Nanobody design against a bacterial plasmid stabilization protein

A phenylalanine near the N terminus of this bacterial plasmid stabilization protein offered an aromatic ring to a nanobody (VHH), at a site where a strand meets helices bearing both hydrophobic and charged side chains. Structures and outcomes alike came from computation, and nothing was measured in a laboratory.

Target sequence: MRVLIFDKSFRRALKRCCKNRPKLQAKVLETLSQLEIDPFSPILKAHKLQGELQGLWSCSVEYDFRIVFYFQKLEDEEEEAIVLVDVDTHDEVY

Starting nanobody: QVQLVESGGGLVQAEGSLRLSCLVSGDDFFLFTKGWYRQAPGKQREFVARISFSGFKVYADSVRGRFTISKDNSKKTLYLQMGSLQPEDTAVYYCRLYYDDSYWGQGTQVTVSS

Modelled complex:
Amino acid sequence: MRVLIFDKSFRRALKRCCKNRPKLQAKVLETLSQLEIDPFSPILKAHKLQGELQGLWSCSVEYDFRIVFYFQKLEDEEEEAIVLVDVDTHDEVY
Amino acid sequence: QVQLVESGGGLVQAEGSLRLSCLVSGDDFFLFTKGWYRQAPGKQREFVARISFSGFKVYADSVRGRFTISKDNSKKTLYLQMGSLQPEDTAVYYCRLYYDDSYWGQGTQVTVSS
Repeated sequence: MRVLIFDKSFRRALKRCCKNRPKLQAKVLETLSQLEIDPFSPILKAHKLQGELQGLWSCSVEYDFRIVFYFQKLEDEEEEAIVLVDVDTHDEVY
Repeated sequence: QVQLVESGGGLVQAEGSLRLSCLVSGDDFFLFTKGWYRQAPGKQREFVARISFSGFKVYADSVRGRFTISKDNSKKTLYLQMGSLQPEDTAVYYCRLYYDDSYWGQGTQVTVSS
């Protein structure tokens, strides 16, 4: 079970993308719950990003809607934390 | 801005119980992983327990089976029920929210006498 860390950028993006969209927000929360269980589950379609986004990962919330994150070692935790940095459509996150 | 206020500490005899509370002001209580840490005099701050937004709980080995973490989203409050307390549980207990900056409370003293 991994710790999720909500970066400022992710919190702002979540507000923006899910304002007045409760069904989308529910899907984001379901995806976040799966990330903390197993970020490598096939249902997430997680993959590393390239180029200027190297070191970041992307996973699917729904078609064309993605979460961007990275792993960070915490000294007081056994497992790497997942740092959430962005959420929106593919065009908005890239 | 988020503020965290711990309460419920005090002096208790060994084998006793206490319930700590952490009231969170500000937005986003529901989302964030929340936890308790403690620091005894002359020691480094150490992890005690955490609970995720979805309700998954993790405990340090030293407290598993004795302490229970819980939350109440409607009251924006994090709890730590501490049972079977021992003198080595004596510490300042801190509430934490796991942000990019991690927010900490000011702490509440727990003292367990033999």

Residues are numbered sequentially along each chain, not by an antibody scheme. At the outset, the binder's CDR1 lay against target Val3, Phe6, Arg11 and Leu29. CDR2 reached from target Met1 to the helix carrying Leu32 and Glu36, while CDR3 met the strand and nearby acidic loops. Each step mutated the nanobody in the best design so far and was judged against that design.

Step 1. The mutation p.Tyr99Ser replaced a CDR3 ring that only grazed target Ile5 and Phe6. Predicted binding improved, and serine was carried forward. It lightly touched the same residues and target Arg11. Binder Asp28 gained a salt bridge to target Lys15, while binder Arg50 lost a hydrogen bond to the target Met1 backbone. Removing underused bulk may have let neighbouring loops settle.

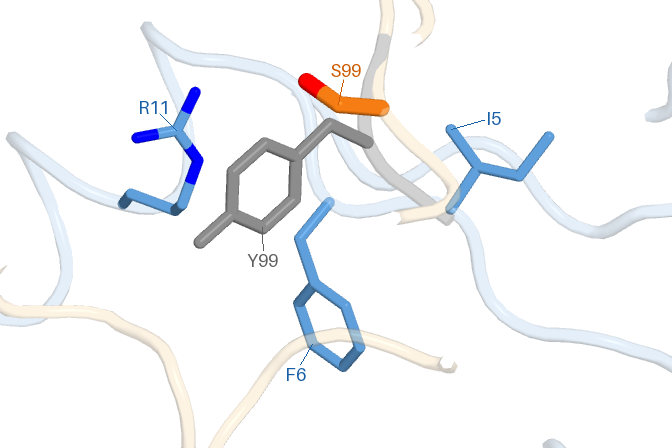
Position 99 in p.Tyr99Ser, with the old side chain gray, the new one orange, and target Ile5, Phe6 and Arg11 blue. These views use one predicted model apiece and draw its polar contacts as dashes; a bond that most other predictions lack is treated as absent in the text.

Step 2. In p.Tyr98Met + p.Asp101Tyr, both in CDR3, the original tyrosine rested against target Val3 and the aspartate paired with target Lys8. Predicted binding was unchanged, so neither was kept. Met98 maintained the Val3 contact, whereas Tyr101 found no steady partner. The Lys8 salt bridge appeared dispensable.

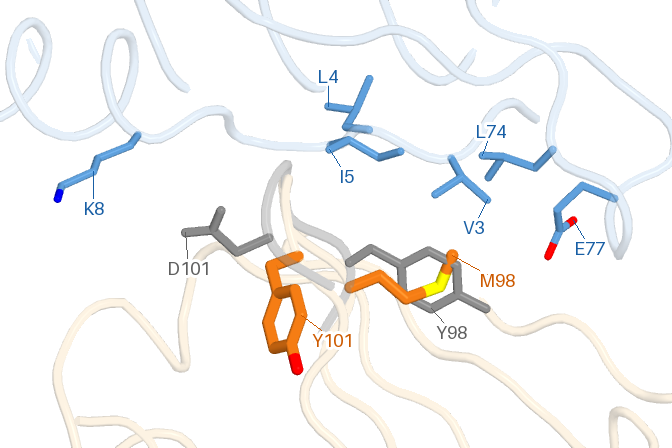
The mutations p.Tyr98Met + p.Asp101Tyr, with target Val3, Lys8 and Leu74.

Step 3. Next, p.Tyr98Met was tested alone, again replacing the ring beside target Val3. The design ranked about the same and was set aside. Methionine still covered the valine, suggesting that a long nonpolar chain could stand in for the ring.

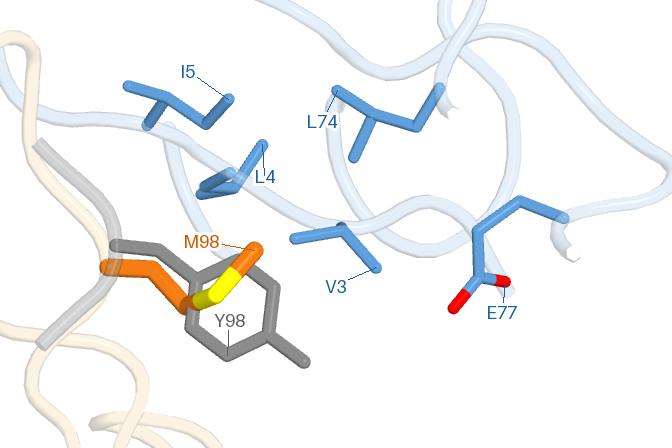
The mutation p.Tyr98Met beside target Val3, Ile5 and Leu74.

Step 4. The pair p.Thr33Pro + p.Asp101Gly altered a CDR1 threonine that touched target Val3 and hydrogen-bonded to the Leu4 backbone, along with the aspartate paired with target Lys8. The modelled interaction became far weaker, and the pair was discarded. Pro33 touched Val3 and Leu4 without the hydrogen bond, and Gly101 had no steady contact. Binder Asp28 and Leu31 lost target Lys15 and Leu14, respectively. Proline may have distorted CDR1, although its effect was not isolated.

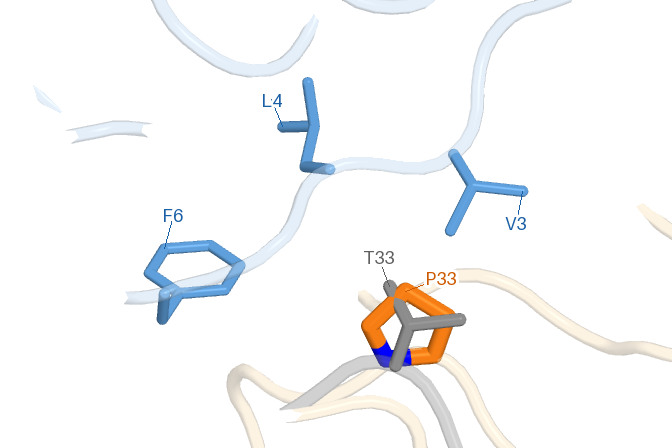
The mutation p.Thr33Pro near target Val3, Leu4 and Phe6.

Step 5. With p.Asp28Thr, CDR1 gave up a carboxylate that formed salt bridges to target Arg11 and Lys15. The variant underperformed in silico, so aspartate stayed. Threonine still touched Arg11 but could not complement the positive charge of this helix, which probably explained the loss.

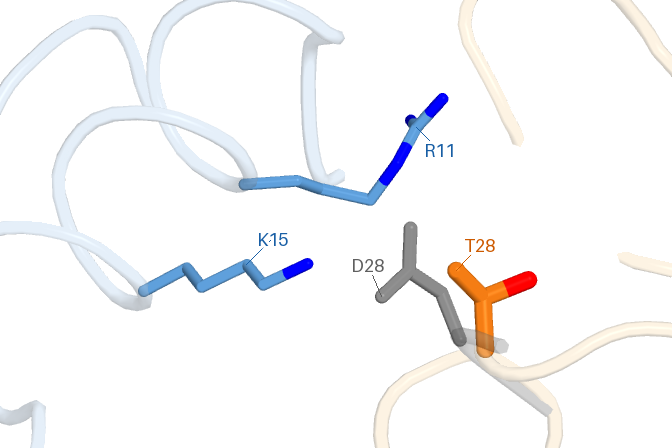
The mutation p.Asp28Thr facing target Arg11 and Lys15.

Step 6. The mutation p.Phe56Trp enlarged a CDR2 ring lying against target Met1. Predicted binding held level, and phenylalanine was retained. Tryptophan reached target Glu36 as well as Met1, but the extra surface apparently added little.

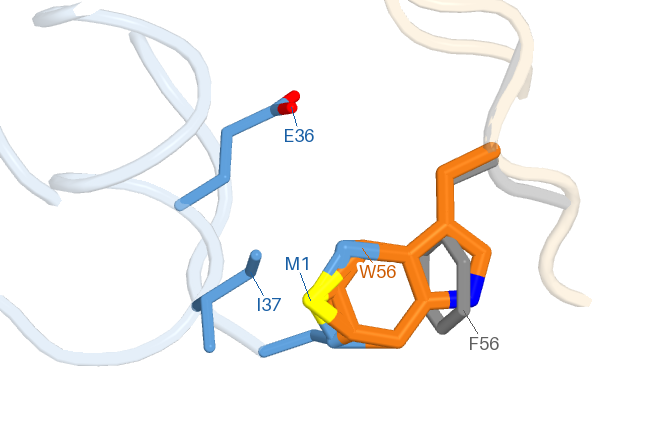
The mutation p.Phe56Trp with target Met1, Glu36 and Ile37.

Step 7. Before p.Phe32His + p.Ser52Tyr, the CDR1 phenylalanine leaned on target Arg11 and the CDR2 serine hydrogen-bonded to target Glu36. The pair was predicted to strengthen binding, and both were adopted. His32 only brushed target Phe6 and Arg11, but Tyr52 spread across Met1, Arg2, Val3 and Glu36. The backbones of binder Phe53 and Ser54 gained hydrogen bonds to Glu36, although the Asp28 bridge to target Lys15 and the Thr33 bond to target Leu4 disappeared. Better filling around position 52 was a plausible cause, but the mutations were not separated.

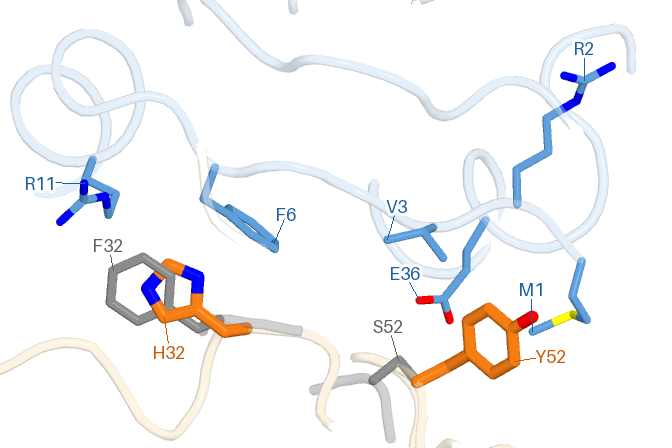
The mutations p.Phe32His + p.Ser52Tyr, with target Met1, Arg2, Val3, Phe6, Arg11 and Glu36.

Step 8. The combination p.Leu31Ile + p.Tyr98Asn changed a CDR1 leucine touching target Phe6, Arg11 and Leu14, and the tyrosine then touching target Val3 and Leu74. It ranked worse and was dropped. Ile31 no longer reached Leu14, nor Asn98 Leu74. Poorer hydrophobic coverage at either position could have been responsible.

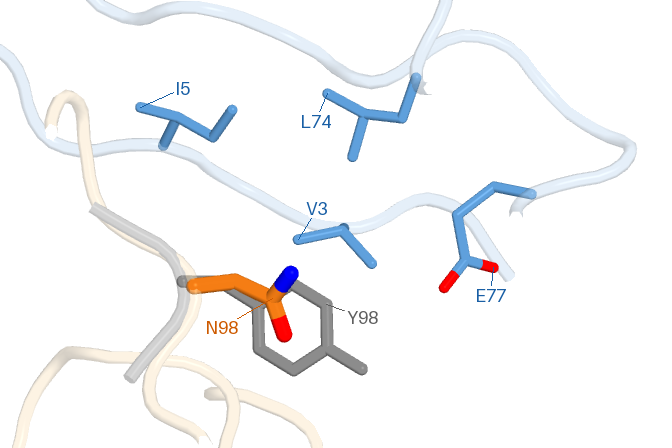
The mutation p.Tyr98Asn near target Val3, Ile5 and Leu74.

Step 9. In p.Tyr52Phe + p.Asp101Tyr, the starting tyrosine covered target Met1, Arg2, Val3 and Glu36, while the aspartate scarcely met target Lys8. The modelled interaction was essentially unchanged, and neither was adopted. Phe52 preserved the ring's contacts and Tyr101 made no lasting ones. The ring at 52 seemed to matter more than its hydroxyl.

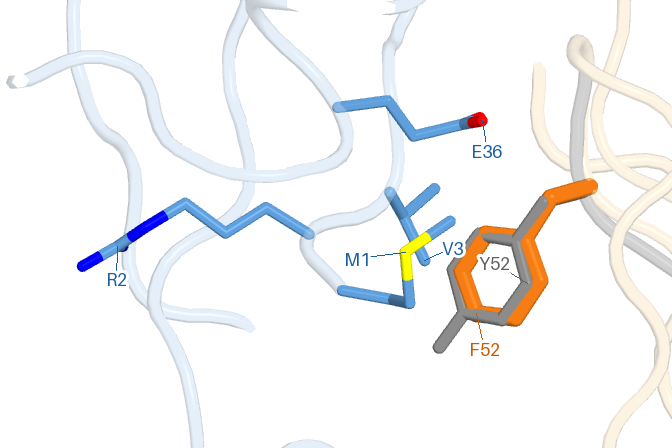
The mutation p.Tyr52Phe against target Met1, Arg2, Val3 and Glu36.

Step 10. The mutation p.Leu31Arg put a charge where leucine contacted target Phe6, Arg11 and Leu14. Predicted binding was sharply reduced, so leucine remained. Arg31 kept only Phe6, and binder Asp28 lost its salt bridge to Arg11. A cation probably suited neither the hydrophobic patch nor the adjacent target arginine.

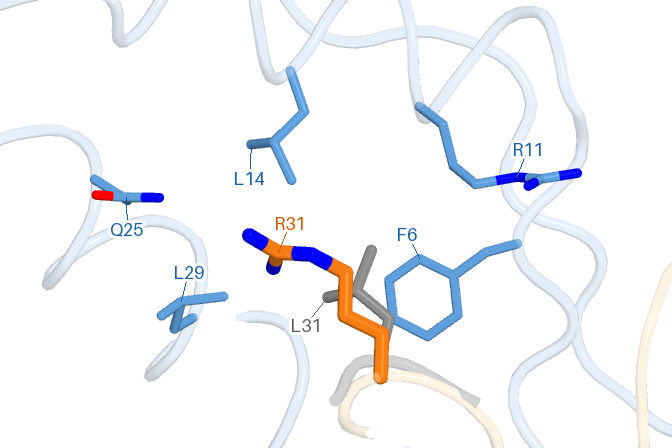
The mutation p.Leu31Arg among target Phe6, Arg11 and Leu14.

Step 11. The pair p.His32Gln + p.Tyr52Arg replaced the histidine skimming target Phe6 and Arg11 and the ring spanning target Met1 to Val3 and Glu36. It ranked far worse and was abandoned. Gln32 touched as lightly as histidine had. Arg52 formed a salt bridge with Glu36 and a hydrogen bond to the Arg2 backbone, but left Val3. Binder Phe53 lost target Leu4, Ser33 and its backbone bond to Glu36. The new charge pair may have come at the expense of CDR2's overall fit.

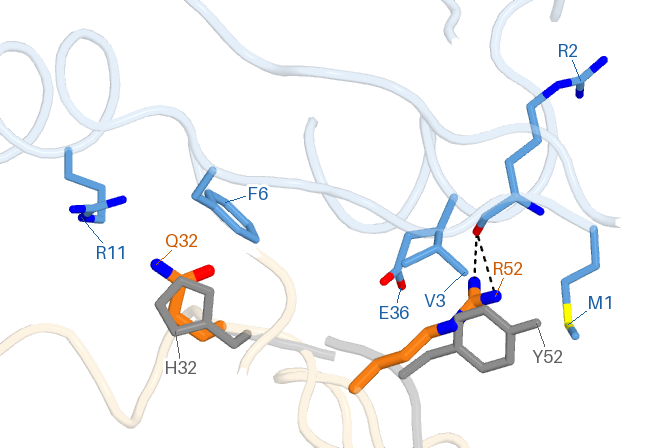
The mutations p.His32Gln + p.Tyr52Arg, with target Arg2, Val3, Phe6 and Glu36.

Step 12. In p.His32Gln + p.Phe53Trp, the same histidine change accompanied replacement of the CDR2 ring nestled among target Leu4, Phe6, Leu29, Leu32 and Ser33. Predicted binding stayed about the same, and neither was kept. Trp53 retained those contacts, and Gln32 hydrogen-bonded to the target Phe6 backbone. Tolerance of glutamine here pointed to Arg52 as the likelier problem in step 11.

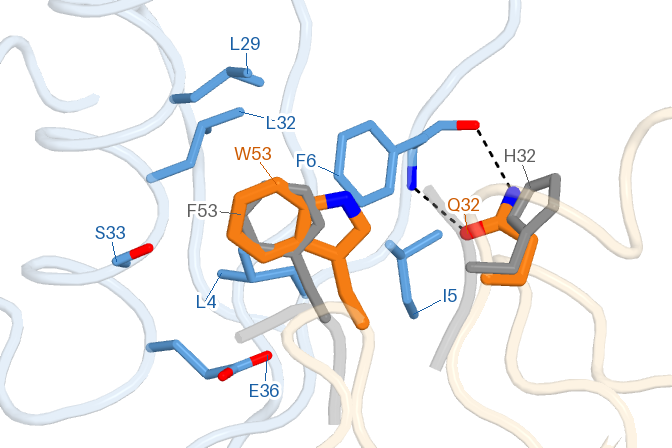
The mutations p.His32Gln + p.Phe53Trp, with target Leu4, Phe6, Leu29 and Leu32.

Step 13. The mutation p.Tyr98Ala removed the ring contacting target Val3 and Leu74. It was predicted to weaken binding and was not pursued. Alanine made only glancing contact with target Val3 and Leu4. Together with the methionine and asparagine variants, this suggested a need for nonpolar bulk.

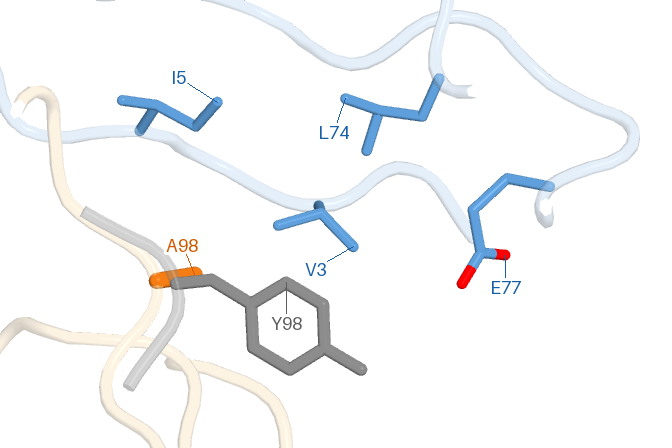
The mutation p.Tyr98Ala near target Val3, Ile5 and Leu74.

Step 14. The pair p.Phe56Tyr + p.Asp100Ile changed the ring on target Met1 and a CDR3 aspartate that bonded to target Arg11 and the Lys8 backbone but sat near the like-charged Asp7. The ranking hardly moved, and both were left behind. Tyr56 kept Met1, while Ile100 met target Ile5 and Val83. Hydrophobic contact and relief from repulsion may have balanced the lost polar bonds.

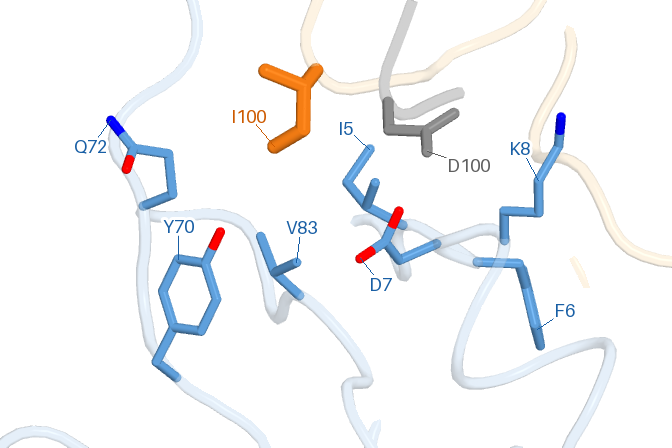
The mutation p.Asp100Ile with target Ile5, Asp7, Lys8 and Val83.

Step 15. In p.Val58Lys + p.Tyr98Phe, the CDR2 valine had no steady target partner, and the tyrosine touched target Val3 and Leu74. This variant outperformed the best design so far in silico and replaced it. Lys58 and binder Arg50 both gained salt bridges to target Glu79. Phe98 lay against target Val3 and Glu77, and binder framework residue Tyr37 also met Glu77. A better match to the acidic loop seemed likely, though neither mutation was tested alone.

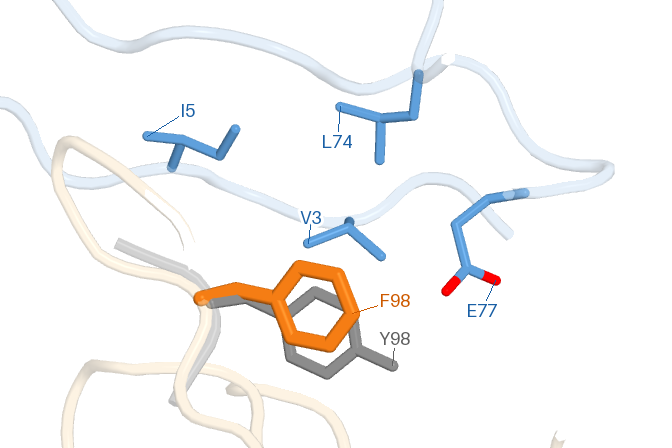
The mutation p.Tyr98Phe beside target Val3, Leu74 and Glu77.

Step 16. The mutation p.Asp101Gly removed a side chain that by then had no stable target contact. Predicted binding was unchanged, and aspartate stayed. Glycine was equally unengaged, though binder Asp100 lost contacts with target Asp7 and Lys8. This tolerance cast further suspicion on proline in step 4.

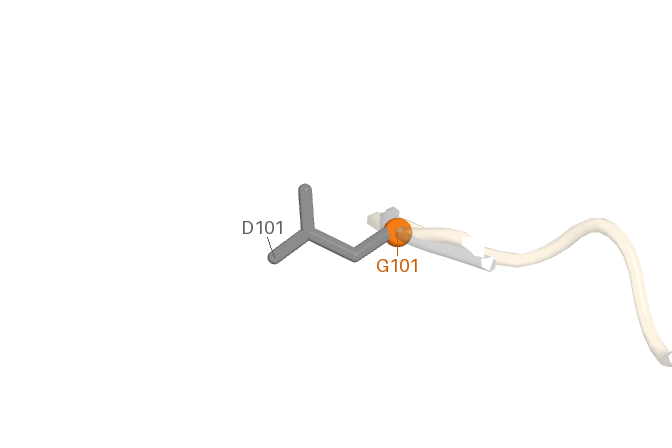
The mutation p.Asp101Gly, with no target residue near enough to draw.

Step 17. The combination p.Phe56Ser + p.Ser102Val altered the ring on target Met1 and a CDR3 serine lacking a steady partner. It ranked about level and was not adopted. Ser56 just brushed Met1, Val102 reached target Leu74, and binder Arg50 and Tyr52 lost their bonds to target Glu79. Either these contacts mattered little or gains offset losses.

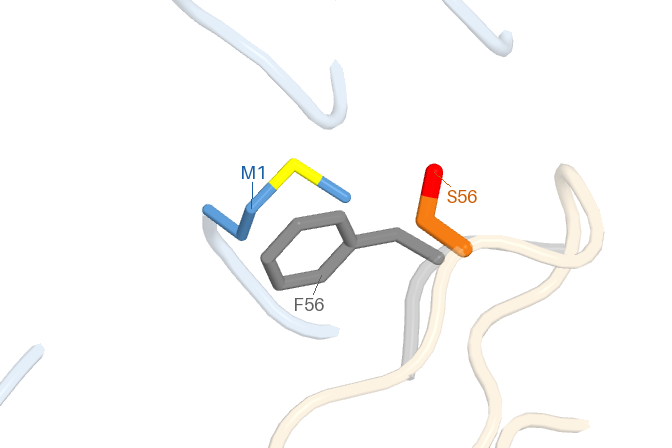
The mutation p.Phe56Ser beside target Met1.

Step 18. On its own, p.Ser102Val replaced the same unengaged serine. The modelled interaction was no stronger or weaker, so serine remained. Valine made no steady contact this time, suggesting that its reach to target Leu74 was incidental.

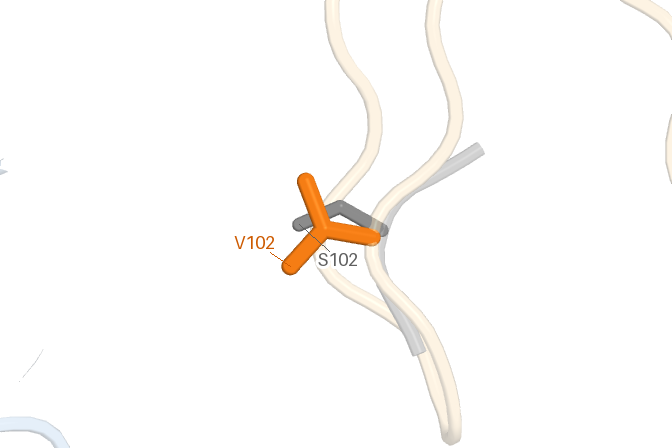
The mutation p.Ser102Val, with no target residue within drawing range.

Step 19. The mutation p.Lys57Leu exchanged a CDR2 lysine that had no persistent target contact. Predicted binding was unaffected, and lysine was retained. Leucine also found no partner, consistent with a position outside the interface.

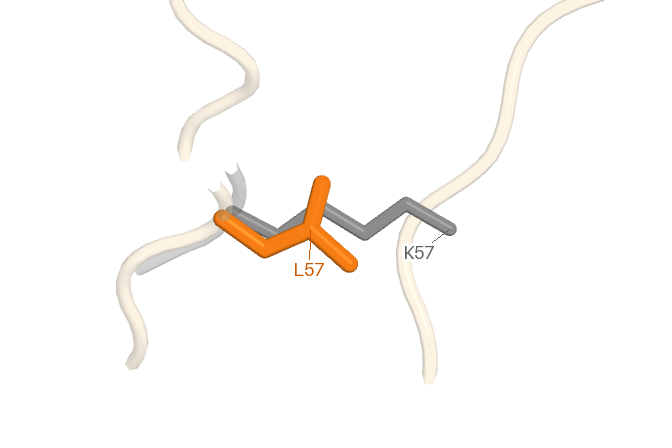
The mutation p.Lys57Leu, with no target residue close enough to show.

The best design overall came from step 15 and carried p.Phe32His + p.Ser52Tyr + p.Val58Lys + p.Tyr98Phe + p.Tyr99Ser. It ranked far better than the starting nanobody, and its interface was predicted with confidence.

Final nanobody: QVQLVESGGGLVQAEGSLRLSCLVSGDDFFLHTKGWYRQAPGKQREFVARIYFSGFKKYADSVRGRFTISKDNSKKTLYLQMGSLQPEDTAVYYCRLFSDDSYWGQGTQVTVSS

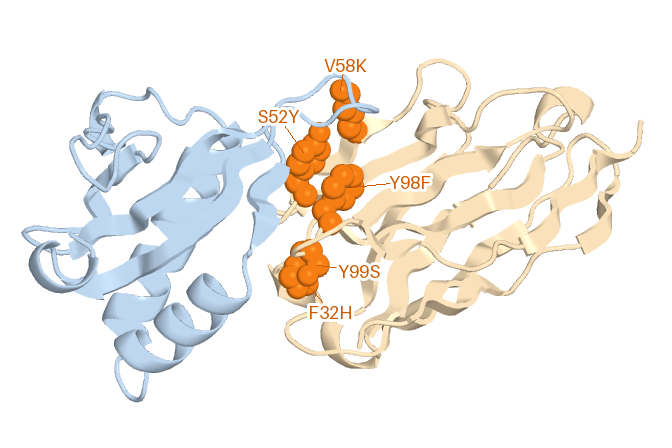
The final complex, with the target pale blue, the binder pale orange, and side chains that differ from the start as orange spheres.

For this target, the predictions favored a hydrophobic centre flanked by complementary charges. The centre comprised binder Leu31 against target Phe6, an aromatic ring at binder 52 across the target's N terminus, another at 53 among target Leu4, Leu29 and Leu32, and a large nonpolar side chain at 98 over target Val3. Around it, binder Asp28 paired with target Arg11, the CDR2 backbone hydrogen-bonded to target Glu36, and binder Arg50, Lys58 and Arg96 faced the acidic loop bearing target Glu77 and Glu79. Serine was preferred to tyrosine at binder 99, while positions 56, 57, 101 and 102 tolerated the changes tried. The predictions argued against arginine at 31, loss of the charge at 28 and a small side chain at 98, and, on the less certain evidence of paired mutations, against proline at 33 and arginine at 52.